A binder for this site on the HepT-like domain-containing protein of a Poribacteria bacterium faces a mixed surface. Exposed hydrocarbon lies beside amides, hydroxyls and charges, so covering the greasy parts risks stripping water from polar groups that then need new partners.

Target sequence: MNRKRLTQRINDELDKIDGILERIQRGLDNIDVLPVAAREFIENTIATDLADVYRGIENIFLRIAREVDRHVPTGSRWHKNLLAQMTEKRPERLPVISERTSTQLEELLDFRHKVNNIYGKELRYEKTIPHAKLIDSLFANVSKDLNTFTDSLEKREEDA

Starting minibinder, 64 residues: NPGLTFAEQKYEQGLKAQKQAFRIKKDLTRAQAEIVFNHLKDVMGDDMSDEAKAEFRKRIAKNP

Predicted complex (target, then binder):
């Protein structure tokens, strides 16, 4: 396992997610100046951006599962099993995220499933704005947990 | 939409966003239309066609 390369790949993905968060914030700022008919457009783009944030975080977890754990969950429950795997202490690494962060991410995963199931109806999903208002704090928790995790990998290399 | 790649899904989402933006533009002030256009550019990036860009800019500029 190349720990420096893994850390760089994680940080690159976190930077991409930061860009998505900035777009979500711009969408939130614009809602108040638009008439109600235009708010559906903005809310739909925010919902897509929120799903993309989860996908970015999930890509990080998939990389850790492949390169560190050497085990990637499969089957119909693989999204939730991957998330649970990231909370486990394993022989090769400390937990990647806290239980608190995992609970918040599961709520975002459930949101992503709901958004993906709204078939072209151009309906506002009433939970989009609440999720958008909380995403910065959720991502701060994710980033903190991931930084602690990558620091722990570098410490283990130094002790070897 | 089983069978679509991630890139195809993003393209379909962009087309939906563009259609929604065109549907609402007639109800917008010039300033509001510019906000919608800039947000659409944010979402679609390079996938936005030159025709769509020109049409939006023309409609934004109609009340100088």
């Amino acid at each position: 396992m190349n720990r420096k390369r893994l850390t760089q790949r994680i940080n690159d993905e976190l930077d991409k997610i930061d860009g998505i968060l900035e777009r979500i914030q711009r969408g939130l700022d614009n809602i108040d100046v638009l008439p109600v008919a235009a708010r559906e457009f903005i809310e739909n783009t925010i919902a897509t951006d929120l799903a993309d944030v989860y996908r970015g975080i999930e890509n990080i977890f998939l990389r850790i599962a492949r390169e560190v754990d050497r085990h990637v969950p499969t089957g119909s429950r693989w999204h939730k099993n991957l998330l649970a795997q990231m909370t486990e202490k394993r022989p090769e690494r400390l937990p990647v995220i806290s239980e608190r962060t995992s609970t918040q991410l599961e709520e975002l995963l459930d949101f992503r499933h709901k958004v993906n199931n709204i078939y072209g109806k151009e309906l506002r999903y009433e939970k989009t704005i609440p999720h958008a208002k909380l995403i910065d704090s959720l991502f701060a928790n994710v980033s903190k947990d991931l930084n602690t995790f990558t620091d722990s990998l570098e410490k283990r290399e130094e002790d070897a | 939409n089983p069978g679509l790649t991630f890139a195809e899904q993003k393209y379909e989402q962009g087309l939906k966003a563009q259609k929604q933006a065109f549907r609402i533009k007639k109800d917008l002030t010039r300033a509001q239309a510019e906000i919608v256009f800039n947000h659409l550019k944010d979402v679609m990036g390079d996938d936005m066609s030159d025709e769509a860009k020109a049409e939006f800019r023309k409609r934004i500029a109609k009340n100088p």

The site is mostly helical, running from the target's R23 and R26 through a loop at V33, L34 and P35, then along F41, N44, T45 and T48 to D52 and R55. Every structure and binding outcome here is a prediction, with no affinity measurement behind it. Each mutant alters one binder residue in the incumbent, the best design so far, and is judged against it.

## Mutant 1: Q32→M

The Q32→M variant gives a predicted loss of affinity. In the binder's second helix, Q32 hydrogen-bonds to the backbone of target V33 and lies against L34 and P35. Methionine has similar reach but no amide, which may be why the mutant cannot be placed reliably.

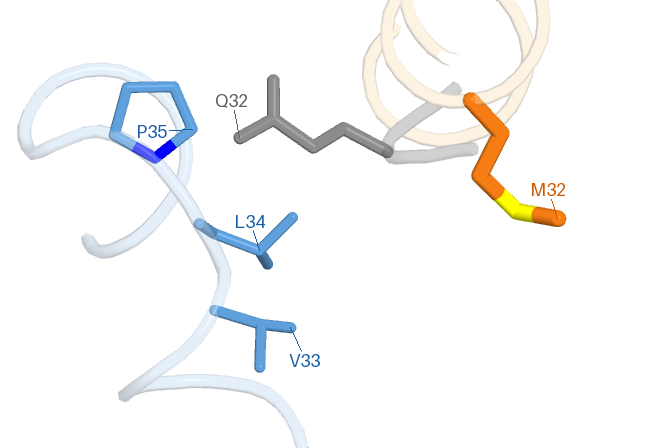
Q32→M, overlaid on the incumbent's pose near target V33, L34 and P35, with the old side chain gray, the new one orange and target residues blue. Throughout, dashed lines are the polar contacts of just the one model drawn; some don't hold up in repeat predictions, and the text doesn't count them.

## Mutant 2: L40→E

L40→E probably impairs binding in the model. Binder L40, also in the second helix, rests on the ring of target F41. Glutamate brings a charge that is costly to bury against hydrocarbon, and no convincing complex emerges.

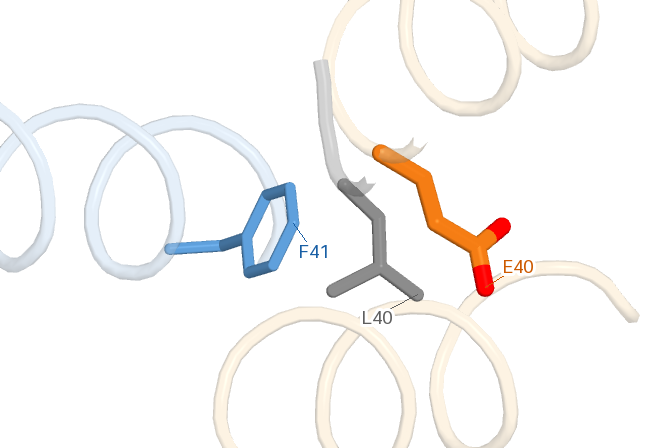
L40→E beside target F41.

## Mutant 3: K16→N

Taken alone, K16→N is expected to bind about as tightly as the incumbent. This first-helix lysine only grazes target G120 and E122, and asparagine makes no lasting contact. There seems little to lose here, and the incumbent stays.

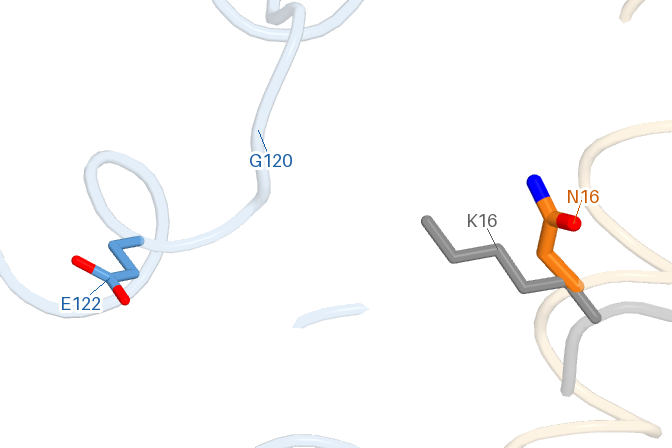
K16→N near target G120 and E122.

## Mutant 4: I35→S

With I35→S, predicted affinity falls. From the second helix, binder I35 covers target N30 and L34. Serine is small and polar, so it presumably leaves that patch uncovered, and the binding geometry becomes uncertain.

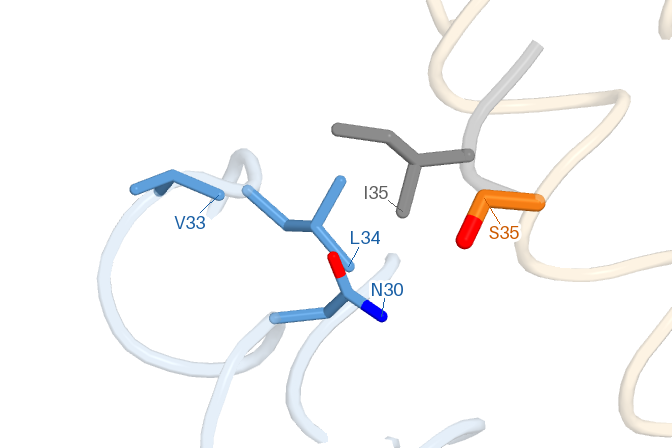
I35→S with target N30, V33 and L34.

## Mutant 5: L28→N

L28→N is a likely impairment of modelled binding. Binder L28 sits in the loop between the first two helices and leans on target P35. Proline's ring offers a nonpolar face, probably a poor match for an amide, and the mutant finds no dependable position.

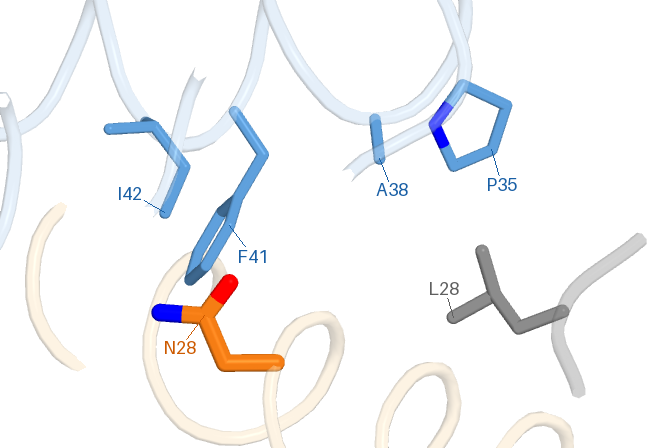
L28→N, overlaid on the incumbent's pose, with target P35, A38, F41 and I42.

## Mutant 6: D42→N

By prediction, D42→N may well bind less tightly than the incumbent. Binder D42, in the second helix, forms a salt bridge with target R26 and lies against target R23, with which it shares a backbone hydrogen bond. Asparagine keeps the shape but loses the charge, and its complex is unresolved, suggesting that the charge matters.

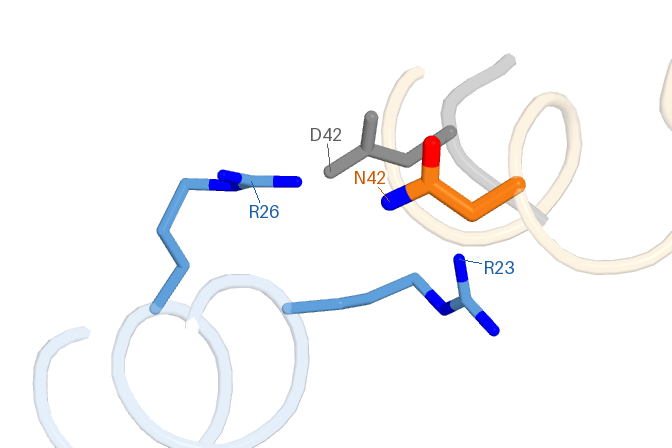
D42→N facing target R23 and R26.

## Mutant 7: I35→L

The I35→L variant gives a predicted gain in affinity. Where isoleucine touches target N30 and L34, leucine touches only L34, while binder K10 settles against target D52. These contacts do not readily explain the gain, though leucine keeps the hydrocarbon that serine lacks and generally suits helices better than isoleucine. This mutant becomes the incumbent.

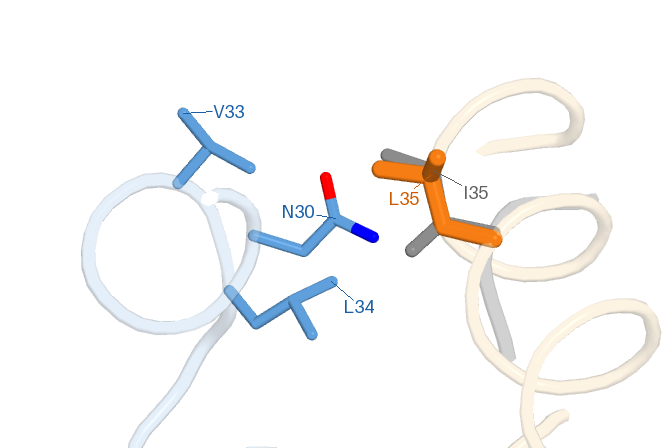
I35→L with target N30, V33 and L34.

## Mutant 8: L40→A

L40→A is computed to be a severe impairment. Alanine is probably too short to reach target F41 as leucine does, and the mutant has no trustworthy binding mode. Since this replacement adds no charge, missing hydrocarbon appears to be damaging in itself.

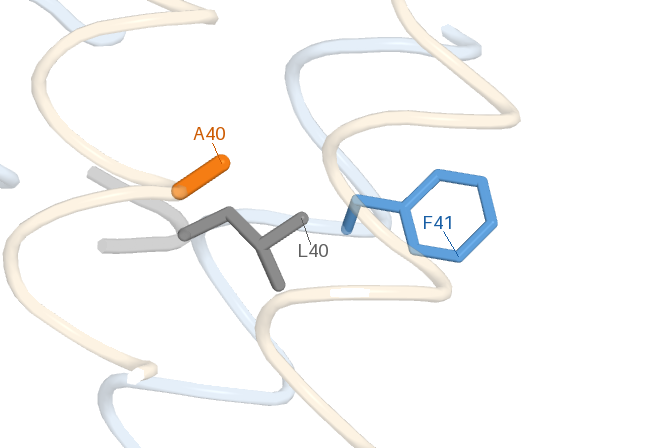
L40→A beside target F41.

## Mutant 9: K10→Y

On its own, K10→Y is expected to bind far less tightly than the incumbent. Binder K10, in the first helix, lies against target D52 and forms a salt bridge with it. Tyrosine removes the positive charge and adds a rigid ring, and either could explain why the placement becomes doubtful.

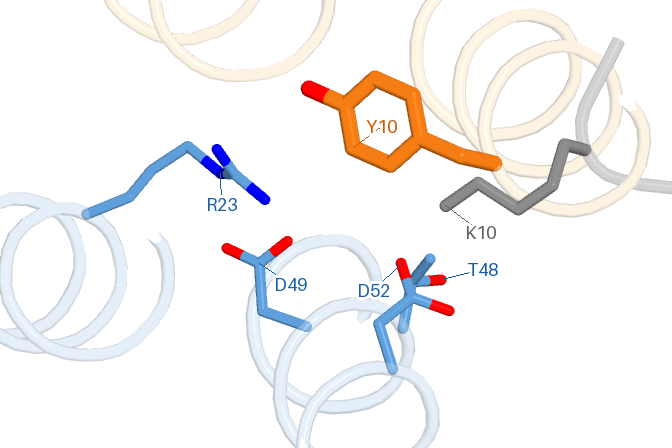
K10→Y among target R23, T48, D49 and D52.

## Mutant 10: L28→W

With L28→W, predicted affinity drops sharply. Aromatic rings often stack well on proline, yet exchanging the loop leucine on target P35 for tryptophan yields no credible complex. The indole may be too bulky for this spot.

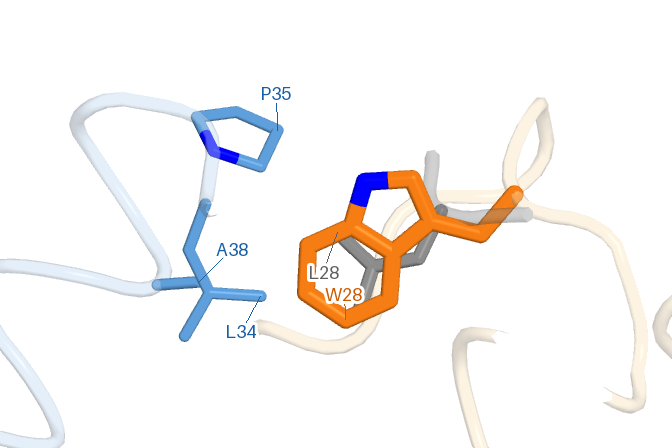
L28→W, overlaid on the incumbent's pose, with target L34, P35 and A38.

## Mutant 11: A17→F

A17→F is a large probable improvement in modelled binding. From the first helix, alanine scarcely reaches target F41 and T45, whereas phenylalanine lies against F41, N44, T45 and T48. The ring apparently fills vacant space along the target helix, outweighing the lost packing of binder K10 on target D52 and binder Q32 on target P35. The new incumbent carries both L35 and F17.

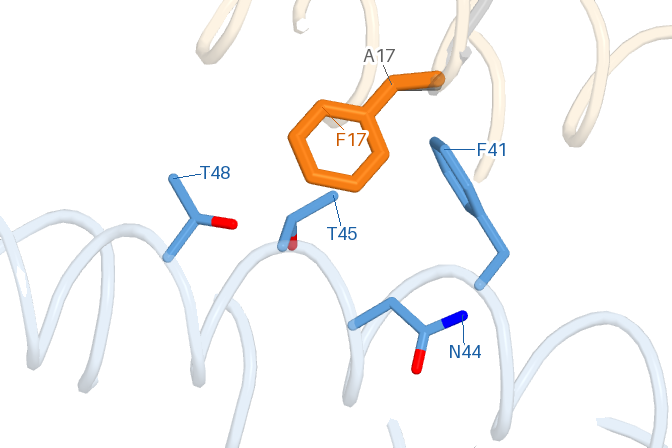
A17→F against target F41, N44, T45 and T48.

## Mutant 12: Q20→E

Taken alone, Q20→E is predicted to bind less tightly than the incumbent. Binder Q20, in the first helix, touches target F41 and hydrogen-bonds to N44. Glutamate keeps the former contact but loses the bond, perhaps because it cannot donate hydrogen. Binder L35, which in this incumbent meets target N30, loses that contact, and binder D42 loses its backbone bond to target R23.

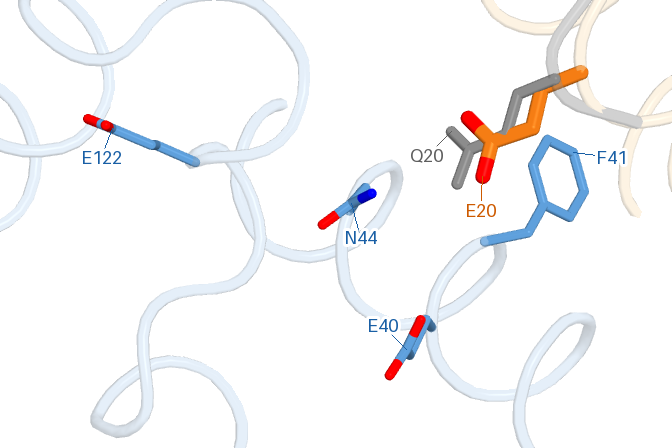
Q20→E among target E40, F41, N44 and E122.

## Mutant 13: L40→F

The L40→F variant gives a large predicted loss of affinity. Phenylalanine still meets target F41, and binder V36 even gains a contact with target L34, so the contacts do not explain the result. With glutamate and alanine also losing, the position seems to need leucine's particular size and shape.

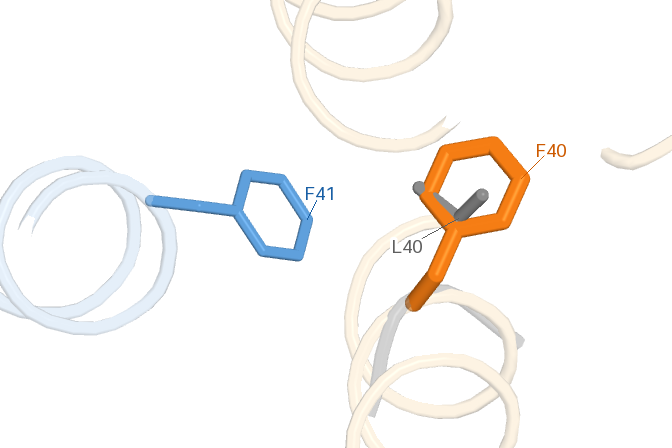
L40→F beside target F41.

## Mutant 14: F6→S

F6→S probably impairs computed binding. Early in the first helix, binder F6 lies against target R55, a pairing suited to cation–π attraction, while serine hardly reaches it. Binder V36 picks up target L34, but binder Q13, Q20 and L35 lose their interactions with target T48, N44 and N30, respectively. The ring may therefore steady the wider interface.

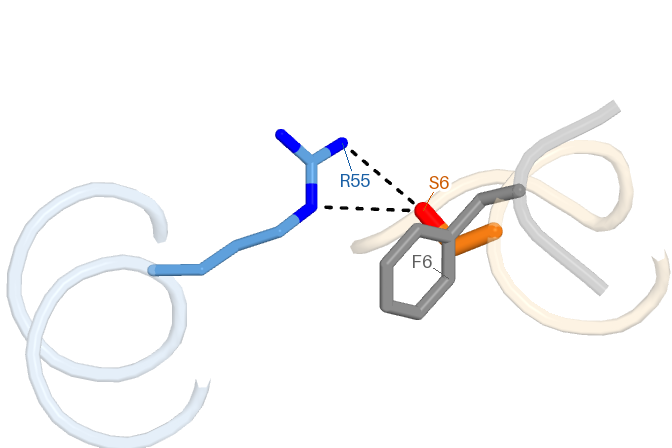
F6→S next to target R55.

## Mutant 15: Q20→L

By prediction, Q20→L may well bind much less tightly than the incumbent. Leucine could in principle cover target F41, but it cannot hydrogen-bond to N44, and no reliable arrangement is found. Together with the glutamate result, this points to a need for the neutral amide.

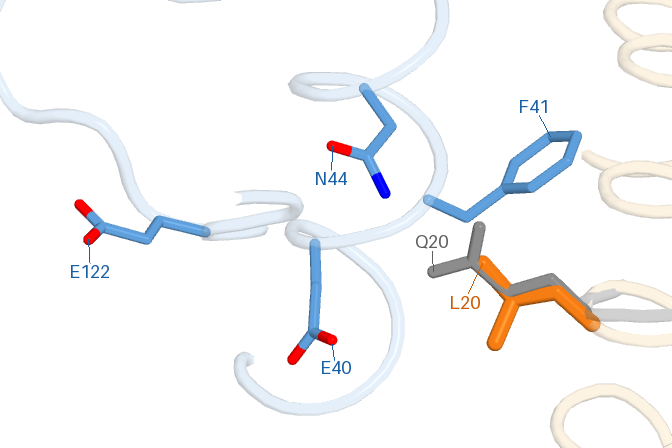
Q20→L among target E40, F41, N44 and E122.

## Mutant 16: V36→G

With V36→G, predicted affinity falls steeply. Binder V36 presses on target F41 from the second helix. Glycine removes that side chain and tends to loosen helices, and both effects may contribute to the poorly defined complex.

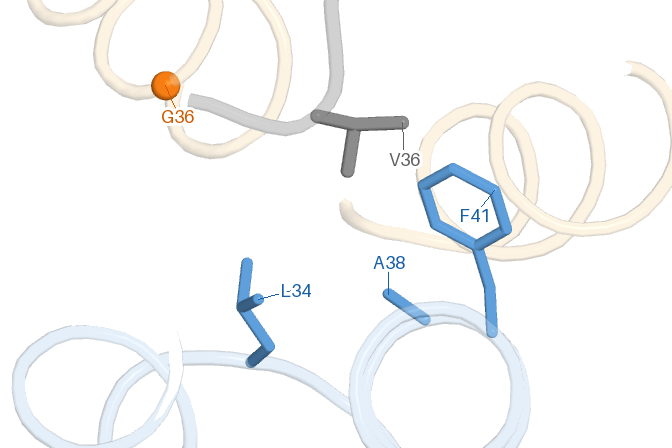
V36→G, overlaid on the incumbent's pose, with target L34, A38 and F41.

## Mutant 17: L28→Y

L28→Y is likely a major impairment of modelled binding. Leucine's contact with target P35 gives way to a complex that cannot be assigned with confidence. Tyrosine echoes tryptophan, strengthening the inference that large rings fit badly in this loop.

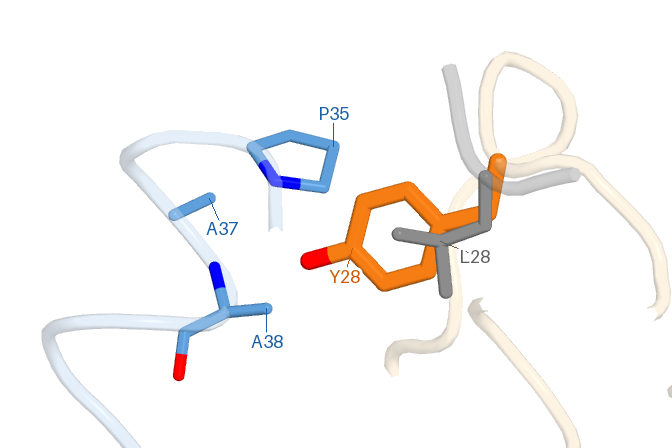
L28→Y with target P35, A37 and A38.

## Mutant 18: F17→L

On its own, F17→L is expected to bind far less tightly than the incumbent. Leucine keeps target N44 and T45 but misses F41 and T48. Binder Q13 also loses target T48, and binder H39 loses target F41. Like alanine, leucine seems too small to span the surface that the flat ring covers.

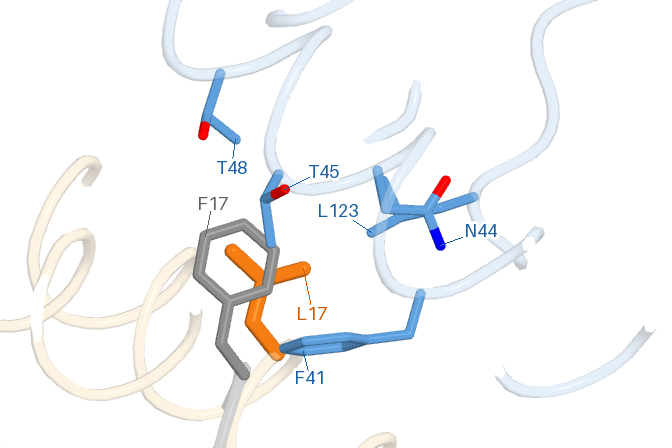
F17→L with target F41, N44, T45, T48 and L123.

## Mutant 19: L28→M

The L28→M variant gives roughly unchanged predicted affinity. Methionine takes over leucine's contact with target P35, and binder L35 regains target L34. A flexible, nonpolar chain of moderate size appears acceptable where the amide and the rings are not. With no clear gain, the incumbent keeps L28.

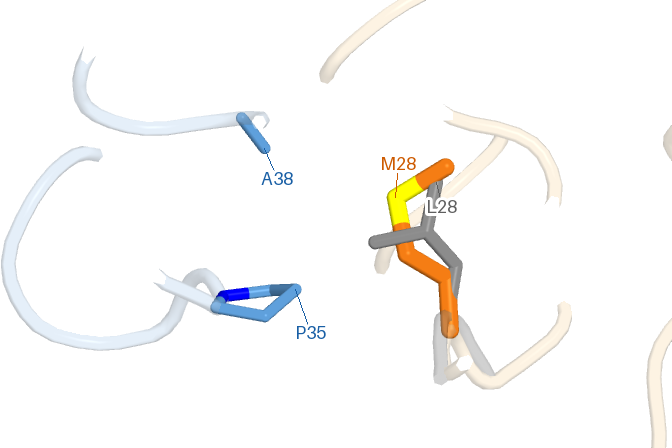
L28→M near target P35 and A38.

## The resulting design and its site

The best design overall combines I35→L and A17→F. It is predicted to bind far better than the starting design, with a confidently modelled interface.

Final sequence: NPGLTFAEQKYEQGLKFQKQAFRIKKDLTRAQAELVFNHLKDVMGDDMSDEAKAEFRKRIAKNP

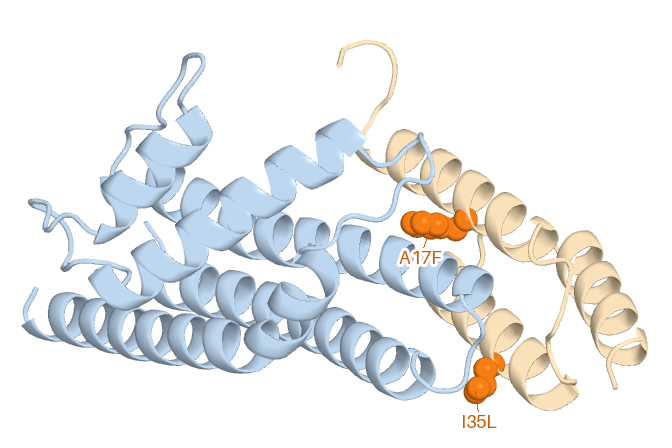
The final complex, with the target pale blue, the binder pale orange and the side chains changed by I35→L and A17→F as orange spheres.

The predictions favor a closely fitted nonpolar cover over target F41, which binder F17, Q20, A21, I24, V36, H39 and L40 surround. Among the residues tried, they prefer phenylalanine at binder position 17, valine at 36 and leucine at 40. Near the target's loop, they favor leucine at binder 35 and leucine or methionine at 28.

Around that cover, they favor specific partners: glutamine at binder 20 for target N44 and at 32 for the backbone of target V33, lysine at 10 for target D52, aspartate at 42 for target R23 and R26, and phenylalanine at 6 for target R55. Binder position 16 appears tolerant. Binder H39's hydrogen bond to target T45 and binder R23's salt bridge to target E122 persist but go untested.

The models argue against shrinking the nonpolar contacts or making them polar, giving up the paired amides and charges, and putting large rings at binder positions 28 or 40. Added bulk is favored at 17, where there appears to be space to fill.